What does this site ask of a binder? The target, an acyl-CoA dehydrogenase family protein from Actinomadura bangladeshensis, offers a helical surface with two characters. Its middle is greasy, with L14, I15, I16, F20, V69 and Y70 set among small residues such as A18, G19, G22 and A23. Around that lie acids: E8, E12, E29, D77 and D125. A binder has to cover the greasy part closely and still answer the negative charges.

How are the answers below obtained? Every structure and every effect is computed by a structure prediction model, and none has been tested in the laboratory. Each mutant is compared with the working design, which is the starting binder until a mutant is predicted to do better and takes its place.

The target sequence is: MVTALGAELPLERLIISAGFVGATLQVLEDTLRHVKEREQFGRPIGDFQSVAHLLVDLWTRAESIRLLVYRGGELHDAGLPHTKEASMAKIASAELYADAARYCMQLHGGYGYIDEHPLTMHYTDAVIATVAGGASQVQRNIVARELGLRPR

The starting binder, a 92-residue chain of helices, is: GDDGNPVLKSAVAVGAAQSKYGKKLSKKELKDQKKAVKKVLKKAKRKSTKKILKAAIKVYDALIEAKDDPSEEAQRKIRKAARKLLKLMIAA

Predicted structure:
């Protein structure tokens, strides 16, 4: 992993992570608009604390992971090691994207699908991403080794 | 904060292609970001990296076209290109 080809792999992971952050932000923006427009019990559903706090938590994770991605990019541009940051970012961004798509889909229509809405595409893609759980396990092992552990 | 690596900043915008992050970019900004992605593609050696960057360029092409013609067809092209990019990112 320290070959010239290995140096490109952390950059690829940062690029992928940035893409998942961006997709998550799209899901969150669509959902924010929806919960401001959709009313139940005489008020926008976004004004219920459980809905508002869910969106705040997802948004906080998205902004935090974006900073982690950009930190990885700073290290890359400085020619410094960034394998750990890239793997951490890929784990966090992929899991966030899946969580955001799942929870936000419920806000758009409960357990049902949001037919012909772009969120339906995100939910489908997020489910496929969680099936790639082996990739997340590989990323966790990379970070563990960077921390001095030797997972089996 | 918002002053990340230009290529990574570009990748966030591409991932958010249909949201306020993607729609806020001017045609010039989109062309500049596409140019930055092409520069990285030129140096890329991994097949997966090349596929991802080529797909990102297609998203930029669709976004740029939509600035000139914001039709429903243009929006469908953006969604199609963005999904192809995300599928490649998931597979990598």
């Amino acid at each position: 992993m320290v070959t010239a080809l290995g140096a490109e792999l952390p950059l690829e992971r940062l690029i992928i992570s940035a893409g998942f952050v961006g997709a998550t932000l799209q899901v969150l923006e669509d959902t924010l608009r929806h919960v401001k427009e959709r009313e139940q019990f005489g008020r926008p559903i976004g004004d219920f604390q459980s809905v508002a706090h869910l969106l705040v938590d997802l948004w906080t994770r998205a902004e935090s992971i974006r900073l982690l991605v950009y930190r990885g990019g700073e290290l890359h541009d400085a020619g410094l090691p960034h394998t750990k940051e890239a793997s951490m970012a890929k784990i966090a961004s992929a899991e966030l994207y899946a969580d955001a798509a799942r929870y936000c889909m419920q806000l758009h229509g409960g357990y049902g699908y949001i037919d012909e809405h772009p969120l339906t595409m995100h939910y489908t893609d997020a489910v496929i991403a969680t099936v790639a759980g082996g990739a997340s396990q590989v990323q966790r092992n990379i970070v563990a080794r960077e921390l001095g552990l030797r997972p089996r | 904060g918002d002053d990340g690596n230009p290529v990574l900043k570009s990748a966030v915008a591409v991932g958010a292609a249909q949201s306020k992050y993607g729609k806020k970019l001017s045609k010039k900004e989109l062309k500049d970001q596409k140019k930055a992605v092409k520069k990285v593609l030129k140096k890329a050696k991994r097949k997966s990296t090349k596929k991802i960057l080529k797909a990102a360029i297609k998203v930029y092409d669709a976004l740029i076209e939509a600035k000139d013609d914001p039709s429903e067809e243009a929006q469908r092209k953006i969604r199609k290109a963005a999904r192809k990019l995300l599928k490649l990112m998931i597979a990598a």

### G15S + V40F + I90V

Does G15S + V40F + I90V make the binder bind the target better? No, it is predicted to bind far worse, and the working design stays as it is. In that design, the binder's I90, on helix 5, sits against the target's F20, D125, I128 and A129. G15, on helix 1, shares a backbone-to-backbone hydrogen bond with A23, while V40, on helix 3, only comes near L11. The model can't place the mutant with confidence, so there are no new contacts to read. Valine is smaller than isoleucine and may fill the patch around F20 less well, but three substitutions arrive together and none can be singled out.

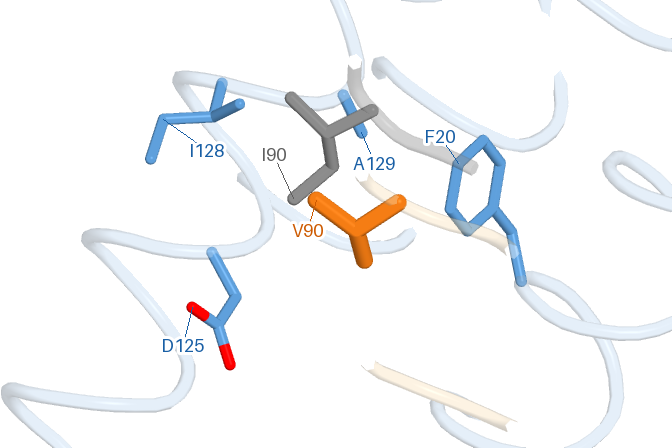
Close-up of I90V, with the old side chain gray, the new one orange and the target's F20, D125, I128 and A129 blue. Dashes in these pictures mark polar contacts in a single prediction; the description keeps to bonds found in a majority of the models.

### Q18Y + R83Y + M89L

True or false: the Q18Y + R83Y + M89L mutant binds the target less tightly than the working design does? True; the predicted loss is large, and the mutant is dropped. Before the change, the binder's R83, on helix 5, forms a salt bridge with the target's D125 and rests on M121. Q18, in a loop, contacts Q26 and hydrogen-bonds to it through its backbone, and M89, on helix 5, covers I15, I16 and G19. Afterwards the predicted placement is too uncertain to interpret. Tyrosine carries no positive charge to pair with D125, which may be part of the cost.

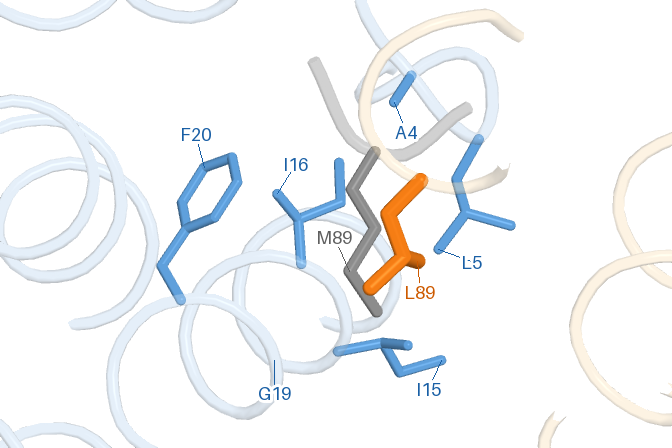
Close-up of M89L, with the target's A4, L5, I15, I16, G19 and F20.

### A16L + Y21W + K45V

Does A16L + Y21W + K45V bring about stronger binding than that of the working design? No, predicted binding weakens greatly, and the working design is kept. The binder's A16, on helix 1, lies against the target's G22, and Y21, at helix 2, lies against L25. K45, in a loop, hydrogen-bonds to E8 through its backbone. All three contacts belong to the old pose; the mutant has no reliable one. The contacts don't reveal a culprit, since valine also has a backbone that could in principle bond to E8.

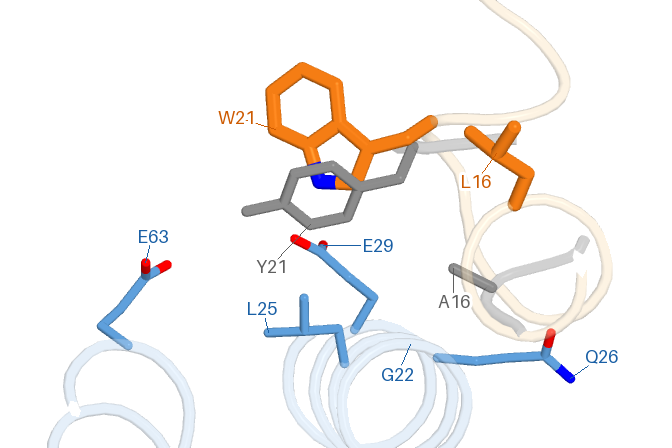
Close-up of A16L and Y21W, laid onto the earlier design's pose, with the target's G22, L25, Q26, E29 and E63.

### R46E + L86F + M89L

Does R46E + L86F + M89L improve binding? No, it is predicted to bind far worse, and it isn't carried forward. The binder's R46, in a loop, makes a salt bridge with the target's E12, touches E8 and L9, and adds a backbone hydrogen bond to E8. On helix 5, L86 covers F20 and A23, while M89 covers I15, I16 and G19. The mutant's pose can't be trusted, so its contacts stay unknown. A likely contributor is charge: glutamate at 46 would put a negative group beside the acids E8 and E12.

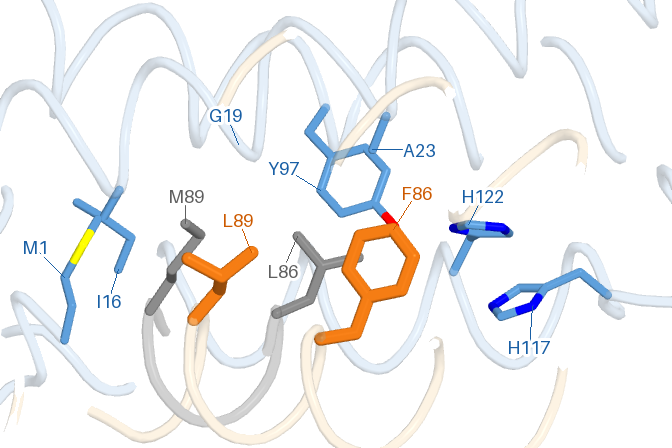
Close-up of L86F and M89L, with the target's M1, I16, G19, A23, Y97, H117 and H122.

### K45L + R46Q + I90F

True or false: the K45L + R46Q + I90F mutant binds less tightly than the working design? True, and by a large predicted margin, so the working design doesn't change. At stake are K45's backbone hydrogen bond to the target's E8, R46's salt bridge with E12, and the packing of I90 on F20, D125, I128 and A129. The model finds no dependable arrangement for the mutant. Glutamine is polar but uncharged, so it can't replace the salt bridge, though K45L and I90F may share the blame.

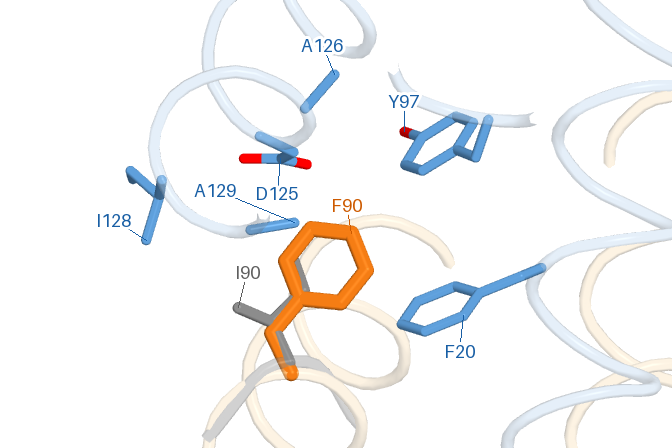
Close-up of I90F, laid onto the earlier design's pose, with the target's F20, Y97, D125, A126, I128 and A129.

### D2N + K20E + M89Q

Does D2N + K20E + M89Q bring about stronger binding? Yes, stronger binding is predicted, and this mutant becomes the working design. The binder's K20, on helix 2, had only been near the target's E29; E20 hydrogen-bonds to Q26 through both side chain and backbone, despite sitting close to the like-charged D30. Q89 keeps I16 but gives up I15 and G19. N2, in the first loop, now comes near D77, where D2 had no steady partner. The pose also shifts: N5 loses its hydrogen bond to D77, P6 gains contact there, V7 trades I15 for L11 and H76, and L8 leaves L14. The new bonds to Q26 may help, but the gain belongs to the set.

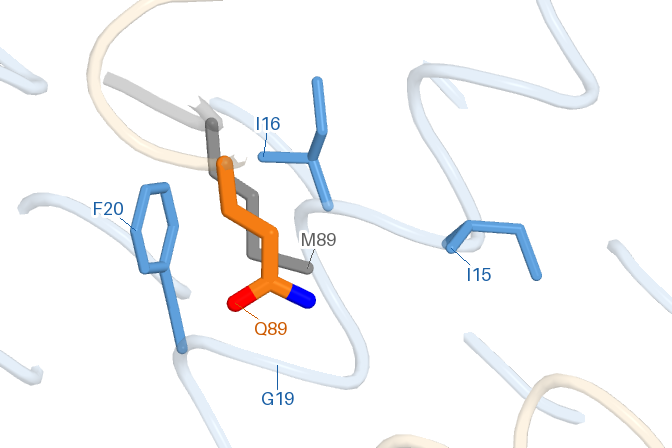
Close-up of M89Q, with the target's I15, I16, G19 and F20.

### G1S + A11M + Y21K

Does G1S + A11M + Y21K make the binder bind better? Yes, predicted binding goes up, and the mutant takes over as the working design. The binder's A11, on helix 1, had touched the target's Y70; M11 reaches I15 and A18 instead. Y21 had hydrogen-bonded to E29, whereas K21 is merely near it. Residue 1 has no steady contact either way. As the pose shifts, L8 regains L14 and I15 and N5 meets G73, while P6 leaves D77 and V7 leaves L11 and H76. Methionine's longer greasy side chain probably suits this surface, although its share of the gain isn't isolated.

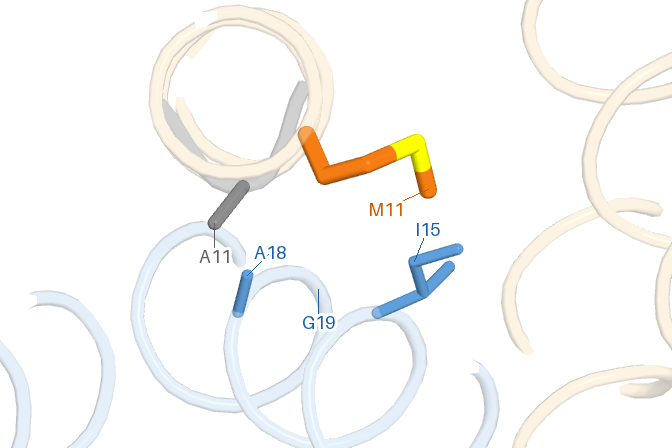
Close-up of A11M, with the old binder laid onto the new pose and the target's I15, A18 and G19.

### T49R + R76Y + R83M

True or false: the T49R + R76Y + R83M mutant binds the target less tightly than the working design does? True; a large drop is predicted, and the substitutions are discarded. The binder's T49, on helix 4, hydrogen-bonds to the target's E8 and E12, with a further backbone bond to E12. R83 pairs with D125 and lies on M121, while R76, also on helix 5, has no steady contact. No trustworthy pose remains to show what replaces them. Like tyrosine at 83, methionine lacks the charge to pair with D125, a plausible but unisolated cause.

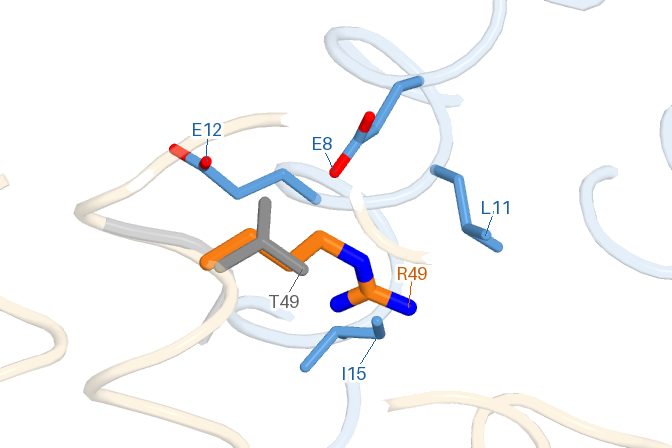
Close-up of T49R, laid onto the earlier design's pose, with the target's E8, L11, E12 and I15.

### D3E + K45Y + R79Q

Does D3E + K45Y + R79Q give stronger binding than the working design? No; predicted binding roughly matches it, so the working design stands. Y45 keeps the backbone hydrogen bond to the target's E8 and adds packing on A4, L5 and E8, plus side-chain hydrogen bonds to their backbones. T49 also gains contact with E8. Against this, A16 loses its backbone-to-backbone bond with G22. Positions 3 and 79 have no steady target contact before or after. The added and lost contacts may simply offset each other.

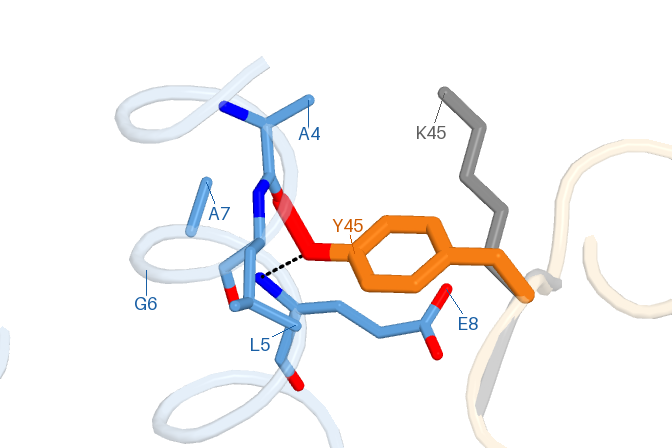
Close-up of K45Y, with the target's A4, L5, G6, A7 and E8.

### G15P + Q18R + Q89E

Does G15P + Q18R + Q89E improve binding? No, it is predicted to bind far worse, and it goes no further. The binder's G15 now lies near the target's G19, G22, A23 and Q26, Q18 contacts Q26 and bonds to it through its backbone, and Q89 rests on I16. With the substitutions, the binder's position becomes too doubtful to read. Glutamate would set a full negative charge against greasy I16, which may hurt, but the other two changes could matter as much.

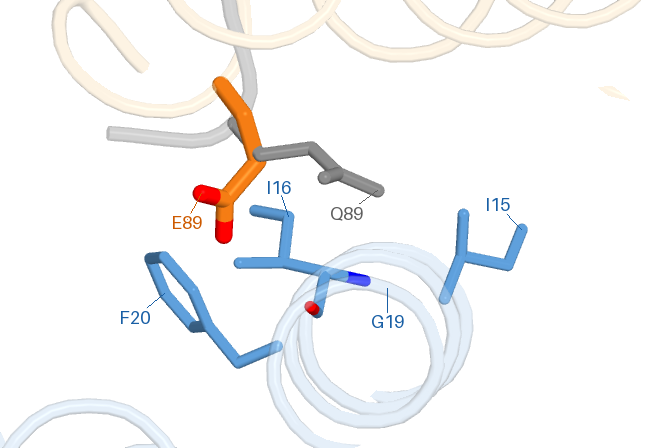
Close-up of Q89E, laid onto the earlier design's pose, with the target's I15, I16, G19 and F20.

### G4W + G15Y + A16N

True or false: the G4W + G15Y + A16N mutant binds less tightly than the working design? True, it is predicted to bind less tightly, and the working design remains. Yet contacts are gained. W4, in the first loop, packs on the target's L11, I15 and H76 and makes a backbone hydrogen bond to D77; Y15 covers G19, G22, A23 and M121. N16 swaps G22 for L25 and loses the backbone bond to G22, and Q18 loses its own to Q26. Tyrosine's bulk may be awkward where glycine had sat beside small target residues.

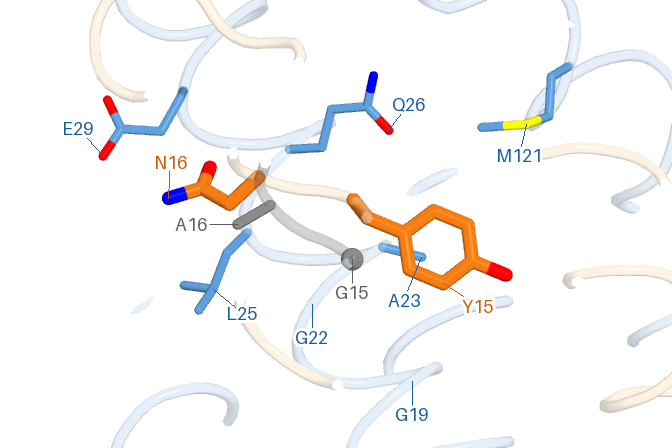
Close-up of G15Y and A16N, with the target's G19, G22, A23, L25, Q26, E29 and M121.

### S19G + L53M + A92W

Does S19G + L53M + A92W bring about stronger binding? No, predicted binding weakens greatly, and the working design is retained. G19, in a loop, is only near the target's Q26 and E29, which S19 had packed against. M53, on helix 4, still covers I15. At the chain's end, W92 keeps I16 and adds E12 but loses A92's backbone hydrogen bond to K90. Elsewhere, G15 gains a backbone bond with A23, A16 loses its one with G22, and R46 leaves L9. These modest changes don't clearly explain so large a drop.

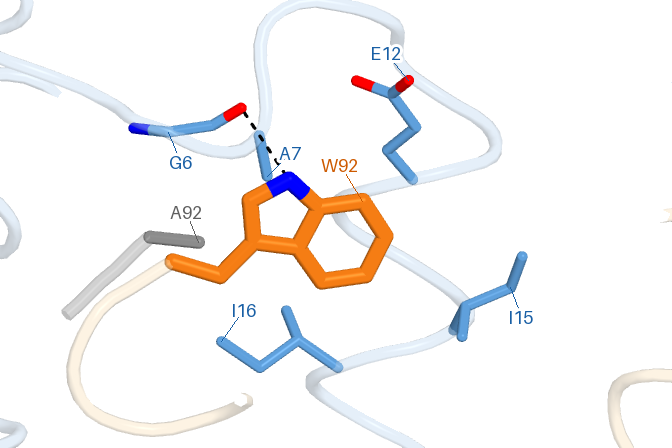
Close-up of A92W, with the target's G6, A7, E12, I15 and I16.

### L8V + K9I + A16S

Does L8V + K9I + A16S make the binder bind better? No, it is predicted to bind worse, and the working design is unchanged. All three positions lie on helix 1. L8 covers the target's L14, I15, V69 and Y70, but V8 keeps only V69 and Y70. I9 stays on Y70 as K9 did, and S16 still touches G22 but without the backbone bond. V7 picks up I15, and G15 bonds to A23. Valine's shorter side chain probably covers less of the greasy surface.

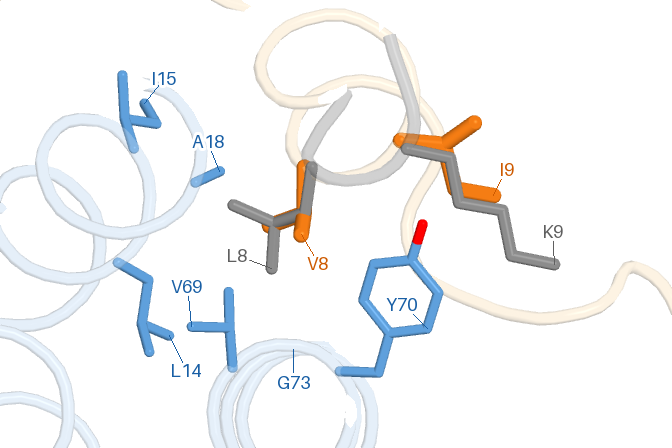
Close-up of L8V and K9I, with the target's L14, I15, A18, V69, Y70 and G73.

### A16S + Q18E + I90W

True or false: the A16S + Q18E + I90W mutant binds less tightly than the working design? True; the predicted loss is large, and the mutant is set aside. W90 still meets the target's F20 and D125 and adds A94, Y97 and A129, but it gives up I128. S16 keeps both of A16's contacts with G22, and E18 keeps the backbone bond to Q26 without the packing. Meanwhile the pose shifts, and the backbone hydrogen bonds from K45 and R46 to E8 and from T49 to E12 disappear. Tryptophan's size may force that shift, though this isn't isolated.

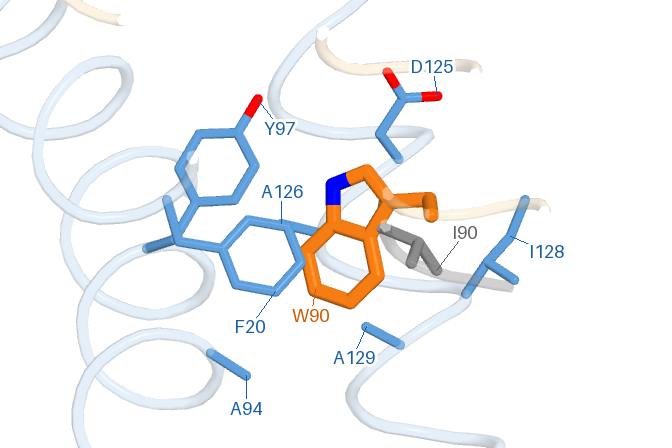
Close-up of I90W, with the target's F20, A94, Y97, D125, A126, I128 and A129.

### A16Q + R76L + Q89N

Does A16Q + R76L + Q89N bring about stronger binding than that of the working design? No; predicted binding is about equal, so the working design is kept. Q16 packs on the target's G22, L25 and Q26 and hydrogen-bonds to E29, but loses the backbone bond to G22. N89 holds I16 and adds F20, while position 76 remains without a steady contact. V12 gains V21 and K21 gains a backbone bond to E29, as L86 leaves D125 and I90 leaves I128. Gains and losses may balance.

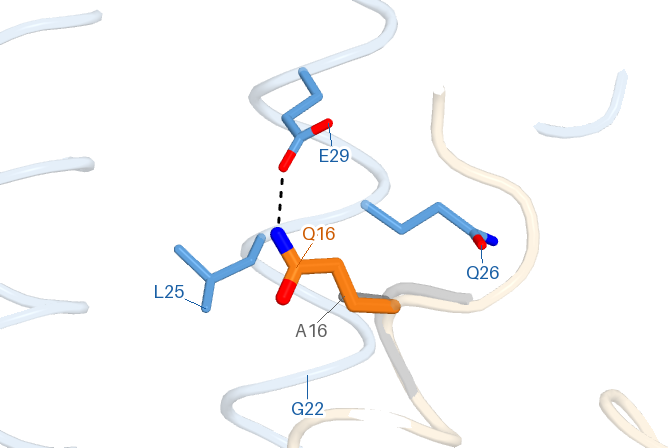
Close-up of A16Q, with the target's G22, L25, Q26 and E29.

### The design that remains

Which design is predicted to be best overall? It is the G1S + A11M + Y21K mutant, which also carries D2N + K20E + M89Q. It is predicted to bind far better than the starting binder, in a pose the model holds with confidence.

The final sequence is: SNDGNPVLKSMVAVGAAQSEKGKKLSKKELKDQKKAVKKVLKKAKRKSTKKILKAAIKVYDALIEAKDDPSEEAQRKIRKAARKLLKLQIAA

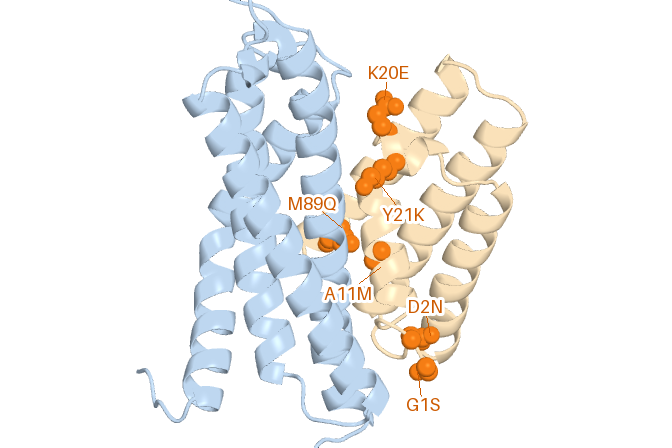
The whole final complex, with the target pale blue, the binder pale orange and the side chains that differ from the start shown as orange spheres.

### What this target wants

Where should a binder be greasy? The predictions favor L8, M11 and V12 on helix 1, I52 and L53 on helix 4, and L86 and I90 on helix 5, which together cover the target's I15, I16, A18, F20 and Y70. Isoleucine looks well sized at 90, since valine, phenylalanine and tryptophan all appear in much weaker mutants, though always in company.

Where does charge or polarity matter? Positive R46 and R83 face E12 and D125, and every mutant that removes either charge is predicted to fall far behind. S48 and T49 hydrogen-bond to E12, and E20 pairs with the target's R33 in the final design. At 89, neutral glutamine is part of a gain and asparagine part of a tie, whereas leucine and glutamate appear only in large losses.

What is best avoided? The predictions favor glycine at 15, where serine, proline and tyrosine all come with losses, and glutamine at 18. Position 16 is more forgiving, as glutamine there accompanies a tie, and so is 45, where tyrosine does. Because substitutions always came in threes, these are leanings to test one at a time, not settled rules.